Antibody Fv variants against an AP2/ERF domain-containing protein

The target, an AP2/ERF domain-containing protein or one domain of it: MKSRKNLTRFTYETTAFQGWRLSLSRSGTTFTKYFSDKKYGSERKALKAAEAALKELKELVENSRKVNGKLSKTTTNKAKKLLKDV

The starting Fv: VH: EVQLVQSGGDLVQPGGSLRLSCAVSGFTISKYAMTWVRQAPGRGLEWVSLIGAGGSTYYADSVKGRFTISRDNSKNTLYLQMNSLRVEDTAVYYCARKVIDDFDGTFTSYWGQGTLVTVSS VL: DIQMTQSPSALSASVGDRVTITCQASQDINNLLNWYQQKPGKAPKLLIYDVSNLHTGVPSRFSGGGSGTDFTFTISSLQPEDIATYYCHQSGKVPFTFGQGTKVELK

The predicted pose of the binder on its target:
């Protein structure tokens, strides 16, 4: 399947990974998470997990109060924990 | 324990040929992409070539048509065949692999010790 | 091919100083930006991957930032063991290119 916004498809043909990479930048902070085909059982299942995580991450960071135009430390830590937990 | 042990470096004349080897232990090379990177004396790092798990090969423009990346899965060994060597190919050559853990997403890179190729008349 | 331009090419700093190195990509690299440390006669060592993630065992004085085409690498308090050459590296599009390097020396 092809890459899409914030979700890059990786295979062992050019990298050391097979799965999906979530990457979202907001207010000067970049969040990343890898979703392995092996961990989730298939390309499609890894994609669904990545899409669900991306939706939750966007909701968290887009609804947050900004501090000097940047994400607060509290919001940043919540986003990191959200991604660590998936 | 992962080890990448390189060999095959030498002094050769322009127009000559040389094959570099990278013997790998601790993982199966056919499952992952493997890379060659070089560094001319006193210069920066330059990506040279990559072979994918399925056998697709990729080359920097500066070496395309002259270098061939390959592997022998029974020996778990990566090769770089270098033909029509030029003075500007003089460098330390590294084999390398990146790993992203399937479960926690941590990133690791493994490098061979480097081998010197000198092309001089 | 994607060109990676580092600045400065060399710098001198004292122990305890904050050191900042910048890296600019000639096009968007999807934040697939890594930082390597290399000491003379040794293979490069990965410090930071995906812009800002510290590789396991890397001291917290190292950090990375930026997005799109503009990235930074910072040592918050330079230590003697940090004397090395530092390279940015993009792993977004083949060929996976490196910056030209930044040599960090003691003043």
């Amino acid at each position: 399947m092809k890459s899409r916004k914030n979700l890059t498809r990786f295979t062992y043909e050019t990298t050391a990974f097979q799965g999906w990479r979530l990457s979202l930048s907001r207010s000067g902070t970049t969040f990343t998470k890898y979703f392995s085909d092996k961990k989730y059982g298939s390309e499609r299942k890894a994609l669904k997990a990545a899409e669900a995580a991306l939706k939750e991450l966007k909701e968290l960071v887009e609804n947050s109060r900004k501090v000097n135009g940047k994400l607060s430390k509290t919001t940043t830590n919540k986003a990191k924990k959200l991604l660590k937990d998936v | 324990e992962v080890q990448l042990v390189q060999s095959g470096g030498d002094l050769v004349q322009p127009g000559g040929s040389l094959r570099l080897s990278c013997a790998v232990s601790g993982f199966t090379i056919s499952k992952y992409a493997m890379t060659w990177v070089r560094q001319a004396p006193g210069r920066g790092l330059e990506w040279v070539s990559l072979i994918g798990a399925g056998g697709s090969t990729y080359y920097a423009d500066s070496v395309k048509g002259r270098f061939t990346i390959s592997r022998d899965n029974s020996k778990n060994t990566l090769y770089l065949q270098m033909n029509s060597l030029r003075v500007e190919d003089t460098a330390v050559y590294y084999c390398a692999r990146k790993v992203i853990d399937d479960f926690d997403g941590t990133f690791t890179s493994y490098w061979g010790q480097g081998t010197l190729v000198t092309v001089s008349s | 091919d994607i060109q990676m331009t580092q600045s400065p090419s060399a710098l001198s700093a004292s122990v305890g100083d904050r050191v900042t190195i910048t890296c600019q990509a000639s096009q968007d690299i999807n934040n697939l930006l890594n930082w390597y440390q290399q000491k003379p006669g040794k293979a490069p060592k990965l410090l930071i991957y995906d812009v800002s993630n510290l590789h396991t065992g890397v001291p917290s004085r190292f950090s990375g930032g930026g997005s799109g085409t503009d990235f930074t690498f910072t040592i918050s308090s330079l230590q003697p063991e940090d004397i090395a050459t530092y390279y940015c590296h993009q792993s977004g599009k083949v060929p996976f290119t490196f910056g030209q390097g930044t040599k960090v020396e003691l003043k």

The site spanned target strands bearing F10, R21, S23, S25, T32 and Y34, a loop from Y12 to F17, and the helical K38 and K39. Initially, CDR-H1 and CDR-H2 met that loop, CDR-H3 reached F17, Y34 and the lysines, and CDR-L1 and CDR-L2 lay across the strands. Binder residues are marked HC (heavy chain) or LC (light chain), and unmarked residues are the target's. Numbering is sequential along each chain rather than by an antibody scheme.

However plausible, all the structures and binding effects here were computed, never measured. Each variant was built on the incumbent, the best design up to that point, and compared with it.

1. Binding by the HC G52A and HC F103G variant was predicted to trail that of the starting design. HC F103 had rested against K39 and hydrogen-bonded to it through its backbone, while HC G52 only grazed Y12 and E13. The variant could not be placed reliably. Losing the ring and loosening CDR-H3 with a glycine may have hurt, but the mutations were not separated.

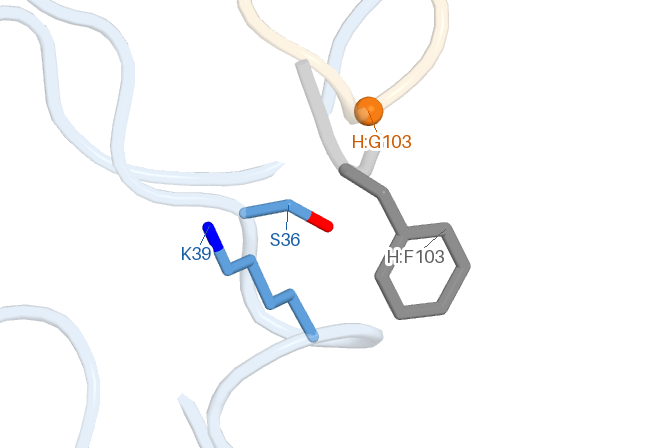
HC F103G near target S36 and K39, with the variant laid onto the earlier pose (old side chain gray, new one orange, target residues blue). Throughout, dashed lines are the polar contacts of just the one model drawn; only those that persist from model to model count as bonds in the text.

2. HC Y32H, HC Y58I and LC D50G together were a large predicted loss for binding. No dependable complex emerged. LC D50 had formed a salt bridge with R21 and a hydrogen bond with Y34, which a glycine side chain cannot supply, making it the likeliest cause. HC Y58 had also leaned on T14, whereas HC Y32 merely brushed A16.

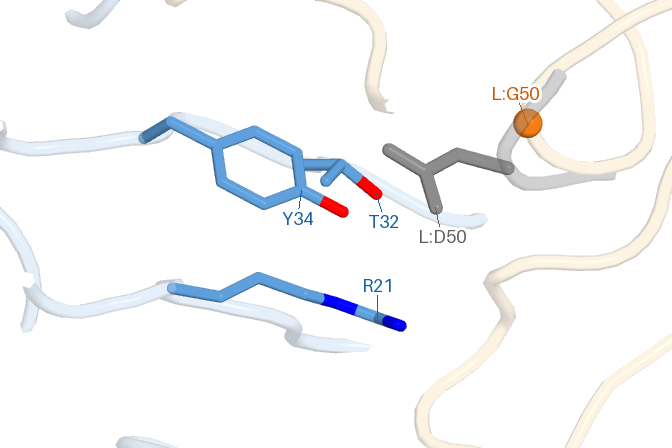
LC D50G with target R21, T32 and Y34.

3. With HC D102E and LC S52A, the complex was predicted to bind more tightly than the incumbent. In CDR-H3, the aspartate had contacted S36 and K38. The longer glutamate kept both neighbors, though without the K38 salt bridge in this model, and also reached Y12 and F17. It hydrogen-bonded to Y12 and, through its backbone, to S36. That reach probably mattered more than the LC mutation, which gave up only a faint touch on T30. Both were kept.

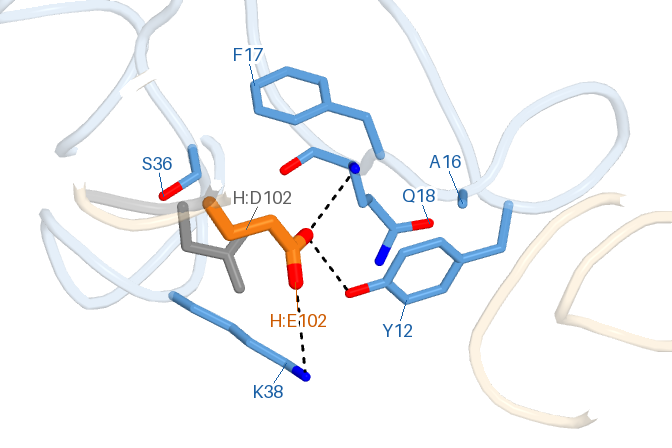
HC D102E among target Y12, A16, F17, Q18, S36 and K38.

4. When HC I100L and HC F103L were modeled, the complex was destabilized. HC L100 still lay against F17 and Y34, but HC L103 lost the phenylalanine's hold on K38 and K39. A new contact between HC F107 and Y34 evidently did not compensate. Leucine's different branching may also have fitted the aromatic pair less well.

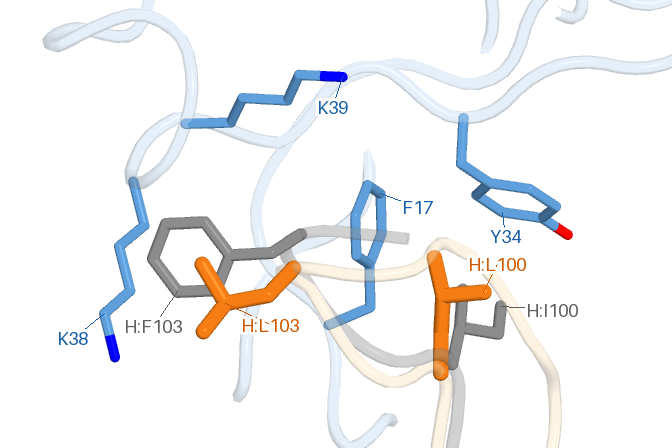
HC I100L and HC F103L with target F17, Y34, K38 and K39.

5. Predicted binding by the HC G54K and LC G92E variant surpassed that of the incumbent, and both mutations were carried forward. Neither position, in CDR-H2 and CDR-L3 respectively, touched the target consistently before or after. LC N53 regained a hydrogen bond to T32 lost in variant 3. Replacing glycines may have steadied the loops, but direct contacts explained little.

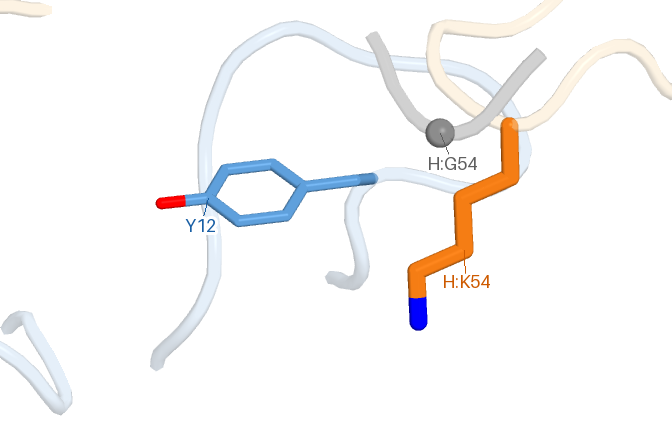
HC G54K beside target Y12.

6. Pairing HC D101H with LC D50R was a heavy loss for predicted binding, and left no trustworthy pose. HC D101 had made no lasting contact. LC D50, however, had paired with R21 and nestled against T32 and Y34. An arginine there would set a bulky positive group opposite R21, so repulsion and crowding seemed the most likely explanation.

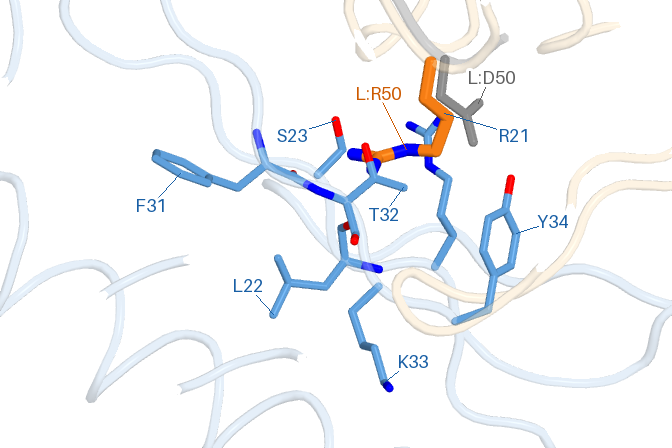
LC D50R, laid onto the earlier pose, among target R21, S23, T32, Y34 and their neighbors.

7. The complex carrying HC G52H, HC I100V and LC N31H was expected to bind far less tightly than the incumbent. Its geometry was unresolved. Valine offered F17 and Y34 less hydrophobic surface, and histidine might not reproduce the hydrogen bonds from LC N31 to S23 and S25. The other histidine replaced a glycine skimming Y12 and E13. Any of the three could have contributed.

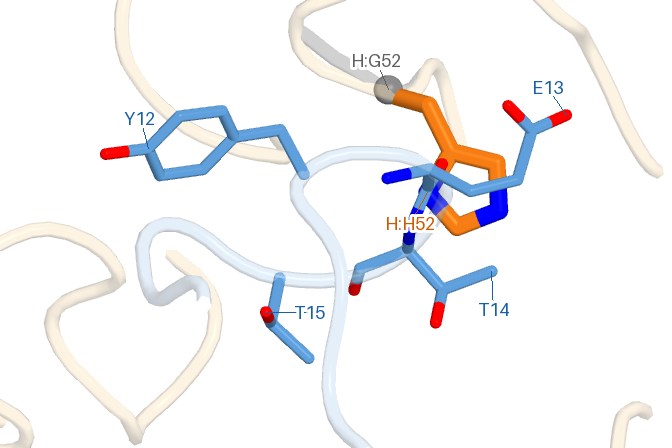
HC G52H, laid onto the earlier pose, beside target Y12, E13, T14 and T15.

8. Modeling HC A33L, HC I100V and HC E102S strongly destabilized the complex. No credible arrangement was found. HC E102 had bridged Y12, F17 and S36 and by now formed a salt bridge with K38; serine has neither that length nor that charge. HC I100 was shortened as well, and leucine may have crowded T14 and T15 where HC A33 had sat.

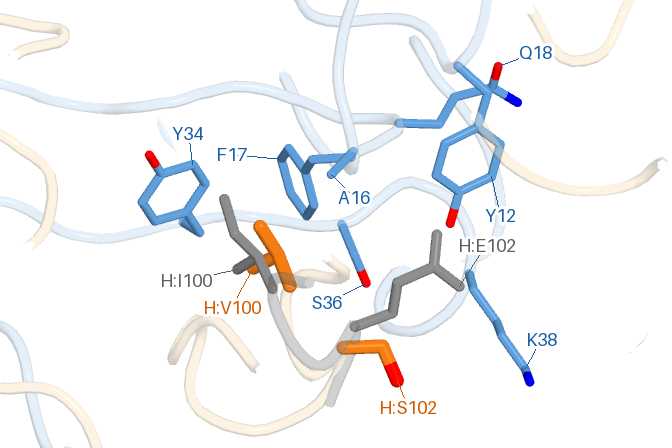
HC E102S and HC I100V with target Y12, F17, Y34, S36, K38 and nearby residues.

9. Binding by the HC I100V, LC N31D and LC A52T variant was predicted to fall far behind the incumbent's. Again the binder had no reliable placement. Aspartate matches asparagine in size but cannot donate side-chain hydrogen bonds, which may have upset the pairing with S23 and S25. The valine facing F17 and Y34 was equally suspect, while LC A52 had hardly reached T30.

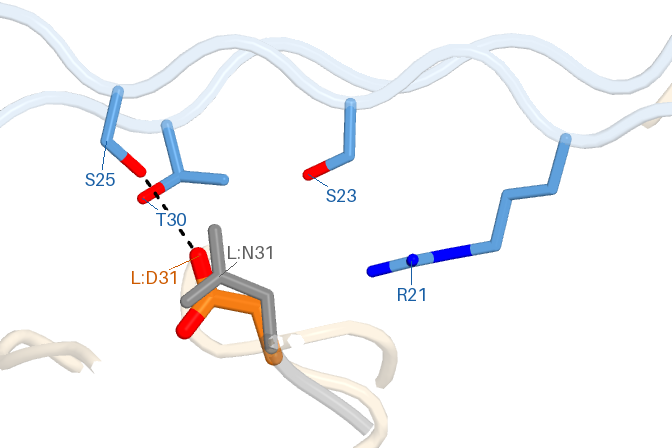
LC N31D with target R21, S23, S25 and T30.

10. HC K98G, HC E102D and LC A52T amounted to a large computed loss for binding. Back at aspartate length, HC 102 lost Y12, F17, S36 and K38 and only brushed A16, while HC F103 let go of K38 and its hydrogen bond to K39. LC T52 gained contact with T30. Since aspartate had reached S36 and K38 in the starting design, removing the HC K98 side chain, itself scarcely in contact, may have helped displace CDR-H3.

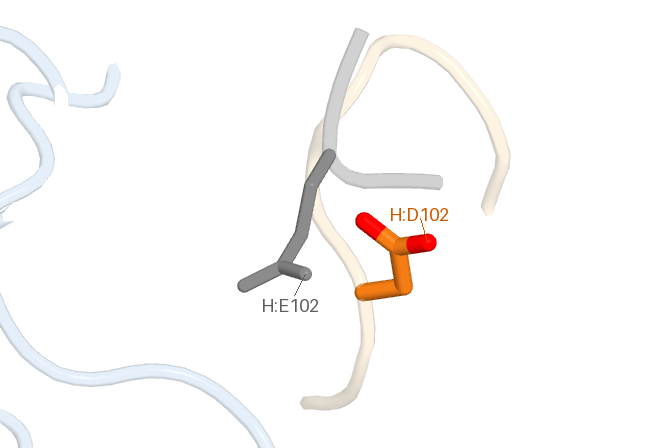
HC E102D, with the old binder laid onto the new pose and no target residue close enough to draw.

11. With HC G52N, HC I100L and HC E102A, the complex was predicted to bind much less tightly than the incumbent. The model gave no firm pose. Alanine could neither hydrogen-bond to Y12 through its side chain nor pair with K38, consistent with a need for glutamate. The effects of the asparagine near Y12 and E13 and the leucine near F17 and Y34 could not be disentangled.

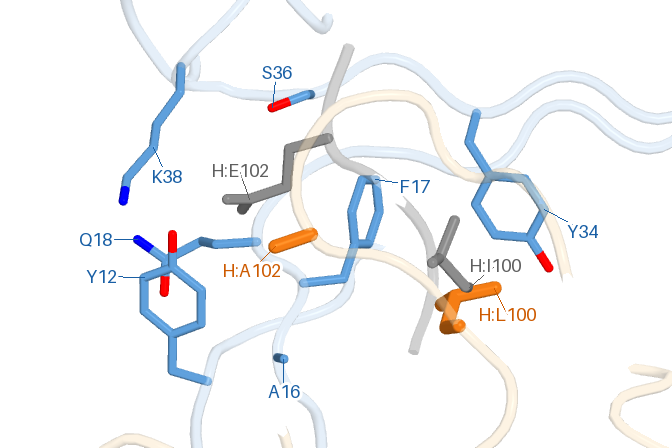
HC E102A and HC I100L with target Y12, F17, Y34, S36, K38 and nearby residues.

12. When HC A53K, HC F103E and HC S109Q were modeled, the complex was stabilized, and all three were retained. HC K53 preserved the main-chain hydrogen bond with Y12 and extended to A16. HC K54 settled against Y12, HC S56 against E13 and HC I100 against F10, although LC hydrogen bonds to T8 and T32 disappeared. HC E103 only skirted K38 and K39, but its charge may have suited them. HC Q109 stayed clear of the target. No single mutation could be credited.

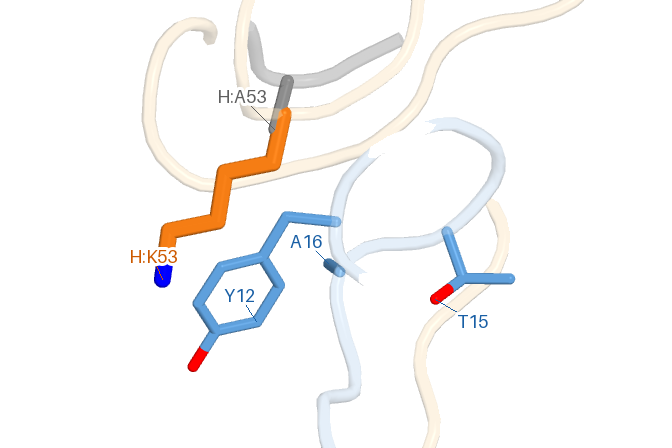
HC A53K with target Y12, T15 and A16.

13. Predicted binding by the HC Y58R and LC N31G variant trailed the incumbent's by a wide margin. HC R58 lay against T14 as the tyrosine had. LC G31 kept its backbone hydrogen bond to R21 but lost the bonds to S23 and S25. That pointed to the asparagine's amide as a good partner for those hydroxyls, though the arginine might also have carried a cost.

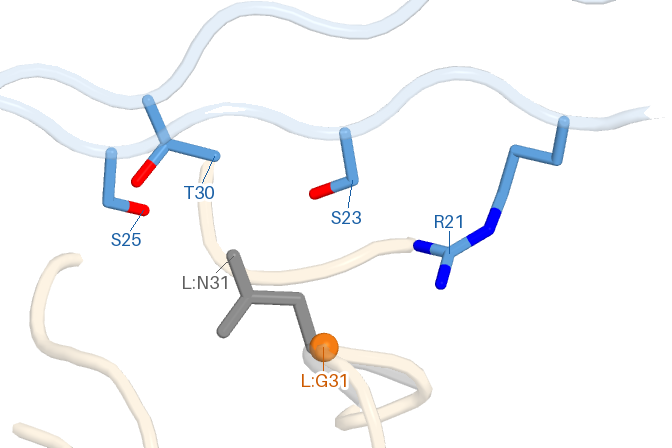
LC N31G with target R21, S23, S25 and T30.

14. HC G52L alone was a predicted gain for binding and joined the incumbent. Where glycine had grazed the target loop, leucine sat against T14 and T15, presumably burying their methyl groups. Neighbors adjusted: HC A33 moved from T15 to A16, HC L50 left T14, and HC K53 lost its main-chain bond with Y12. HC E102 gained packing against K38, and HC E103 a backbone bond to K39. So there was room here, and the earlier alanine, histidine and asparagine variants may have suffered from poorer fit or from their companion mutations.

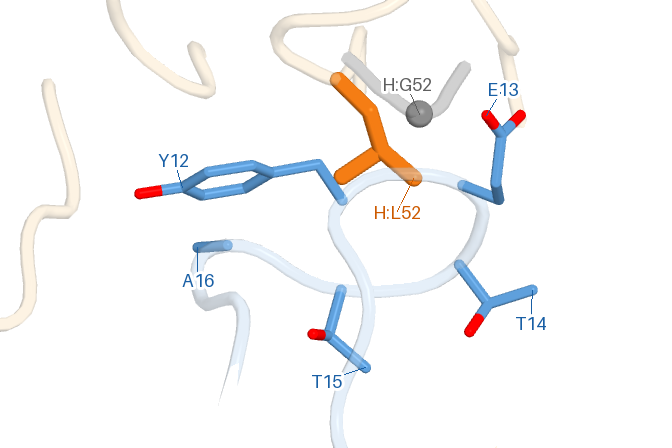
HC G52L against the target stretch from Y12 to A16.

15. The complex with LC L32M and LC V94Y was computed to bind more tightly than the incumbent, and both mutations stayed. The flexible methionine met F10 and R21 as leucine had. In CDR-L3, valine had made no stable contact, whereas tyrosine reached across to hydrogen-bond with the T14 backbone. HC S56 also gained a bond to the E13 backbone, while HC A33 left A16. The tyrosine was the more obvious contributor, but was not tested alone.

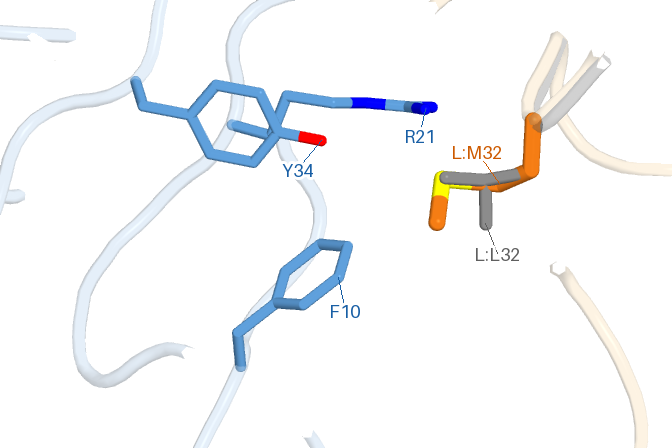
LC L32M with target F10, R21 and Y34.

16. Modeling HC I100L with HC E103Q sharply destabilized the complex. Leucine still contacted F17 and Y34, and glutamine kept the backbone bond to K39. HC E102 traded packing against K38 for F17, and HC S56 lost its bond to E13. These modest shifts hardly explained so large a drop; losing negative charge near the lysines, or a poorer leucine fit, might have.

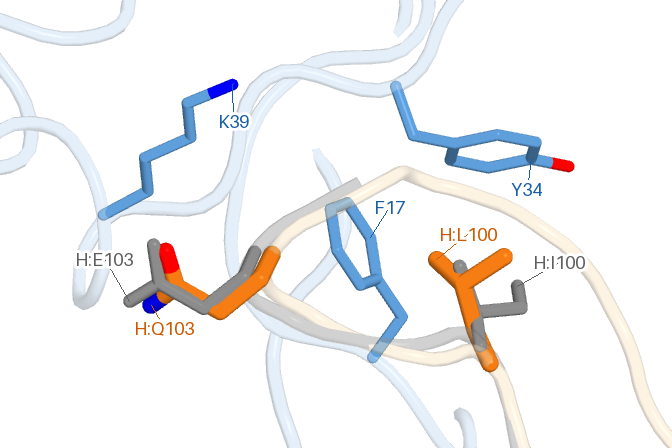
HC I100L and HC E103Q with target F17, Y34 and K39.

17. Binding by the HC D104S variant was predicted to lag far behind that of the incumbent. The aspartate's backbone had hydrogen-bonded to K33, which serine scarcely approached, and the bonds from HC S56 to E13 and LC N53 to T32 also vanished. Because the lost K33 bond came from the main chain, the carboxylate probably acted indirectly, by shaping CDR-H3 or complementing the target's positive charge.

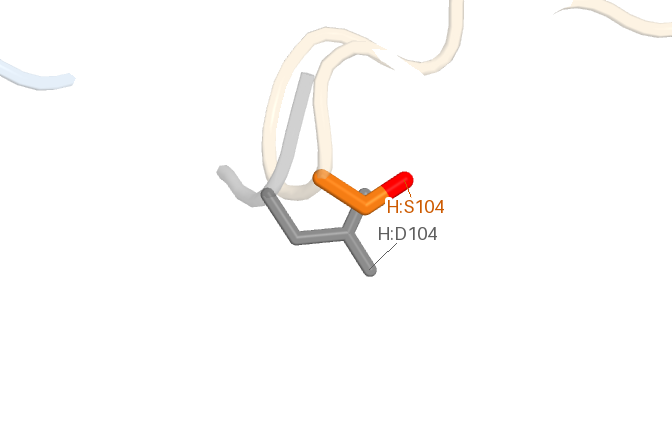
HC D104S, with no target residue close enough to draw.

18. HC L52G, HC D101Y and HC G105S together were a large predicted loss for binding. The reversion to glycine gave up T14 and T15, undoing a mutation that had helped by itself. The two CDR-H3 positions lost their faint contacts with F17 and Y34, and another acid was gone. HC K54 also lost a salt bridge with E13, and HC E102 its backbone bond to S36.

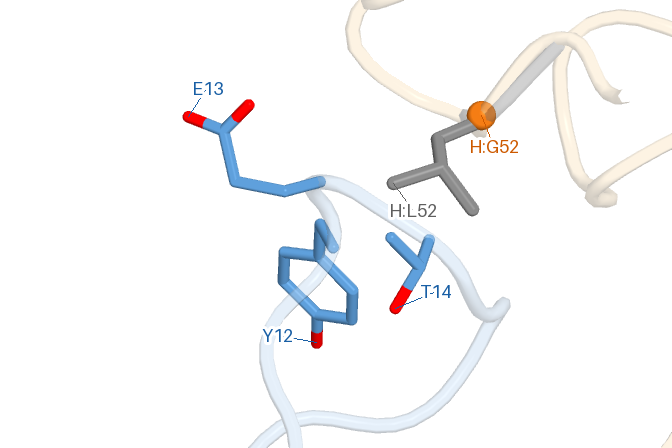
HC L52G with target Y12, E13 and T14, the old binder laid onto the new pose.

Variant 15 was the best design, predicted to bind far better than the start and modeled with a confident interface. It carried HC G52L, A53K, G54K, D102E, F103E and S109Q, together with LC L32M, S52A, G92E and V94Y.

Its sequence: VH: EVQLVQSGGDLVQPGGSLRLSCAVSGFTISKYAMTWVRQAPGRGLEWVSLILKKGSTYYADSVKGRFTISRDNSKNTLYLQMNSLRVEDTAVYYCARKVIDEEDGTFTQYWGQGTLVTVSS VL: DIQMTQSPSALSASVGDRVTITCQASQDINNMLNWYQQKPGKAPKLLIYDVANLHTGVPSRFSGGGSGTDFTFTISSLQPEDIATYYCHQSEKYPFTFGQGTKVELK

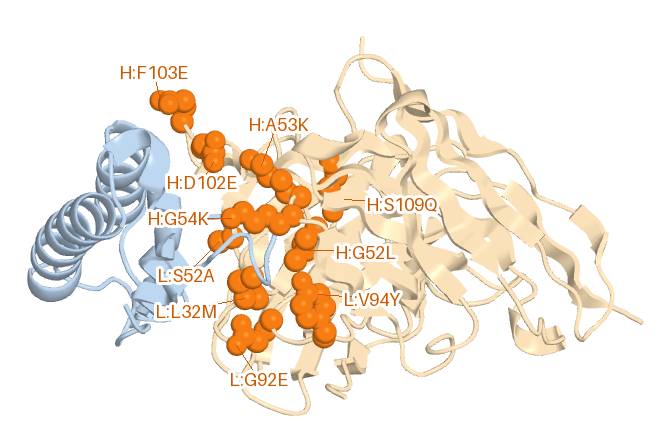
The final complex, with the target pale blue, the binder pale orange and side chains that differ from the start as orange spheres.

Along the target loop, the predictions favored leucine at HC 52 against T14 and T15, lysines at HC 53 and 54 around Y12 and E13, and tyrosine at LC 94 reaching the T14 backbone. In CDR-H3 they favored isoleucine at HC 100 against F17 and Y34, a glutamate at HC 102 long enough to span Y12 and K38, and further acids at HC 103 and 104 near the target's lysines. Across the strands they favored aspartate at LC 50 for R21 and Y34, asparagine at LC 31 for S23 and S25, and a hydrophobic side chain at LC 32 over F10 and R21.

The predictions argued against stripping acids from CDR-H3, shortening HC E102, replacing HC I100 even with leucine or valine, removing the LC N31 amide, or neutralizing or reversing the charge at LC 50. Only the preferences for HC L52 and HC D104 rested on single mutations; the rest were inferred from mutations made together.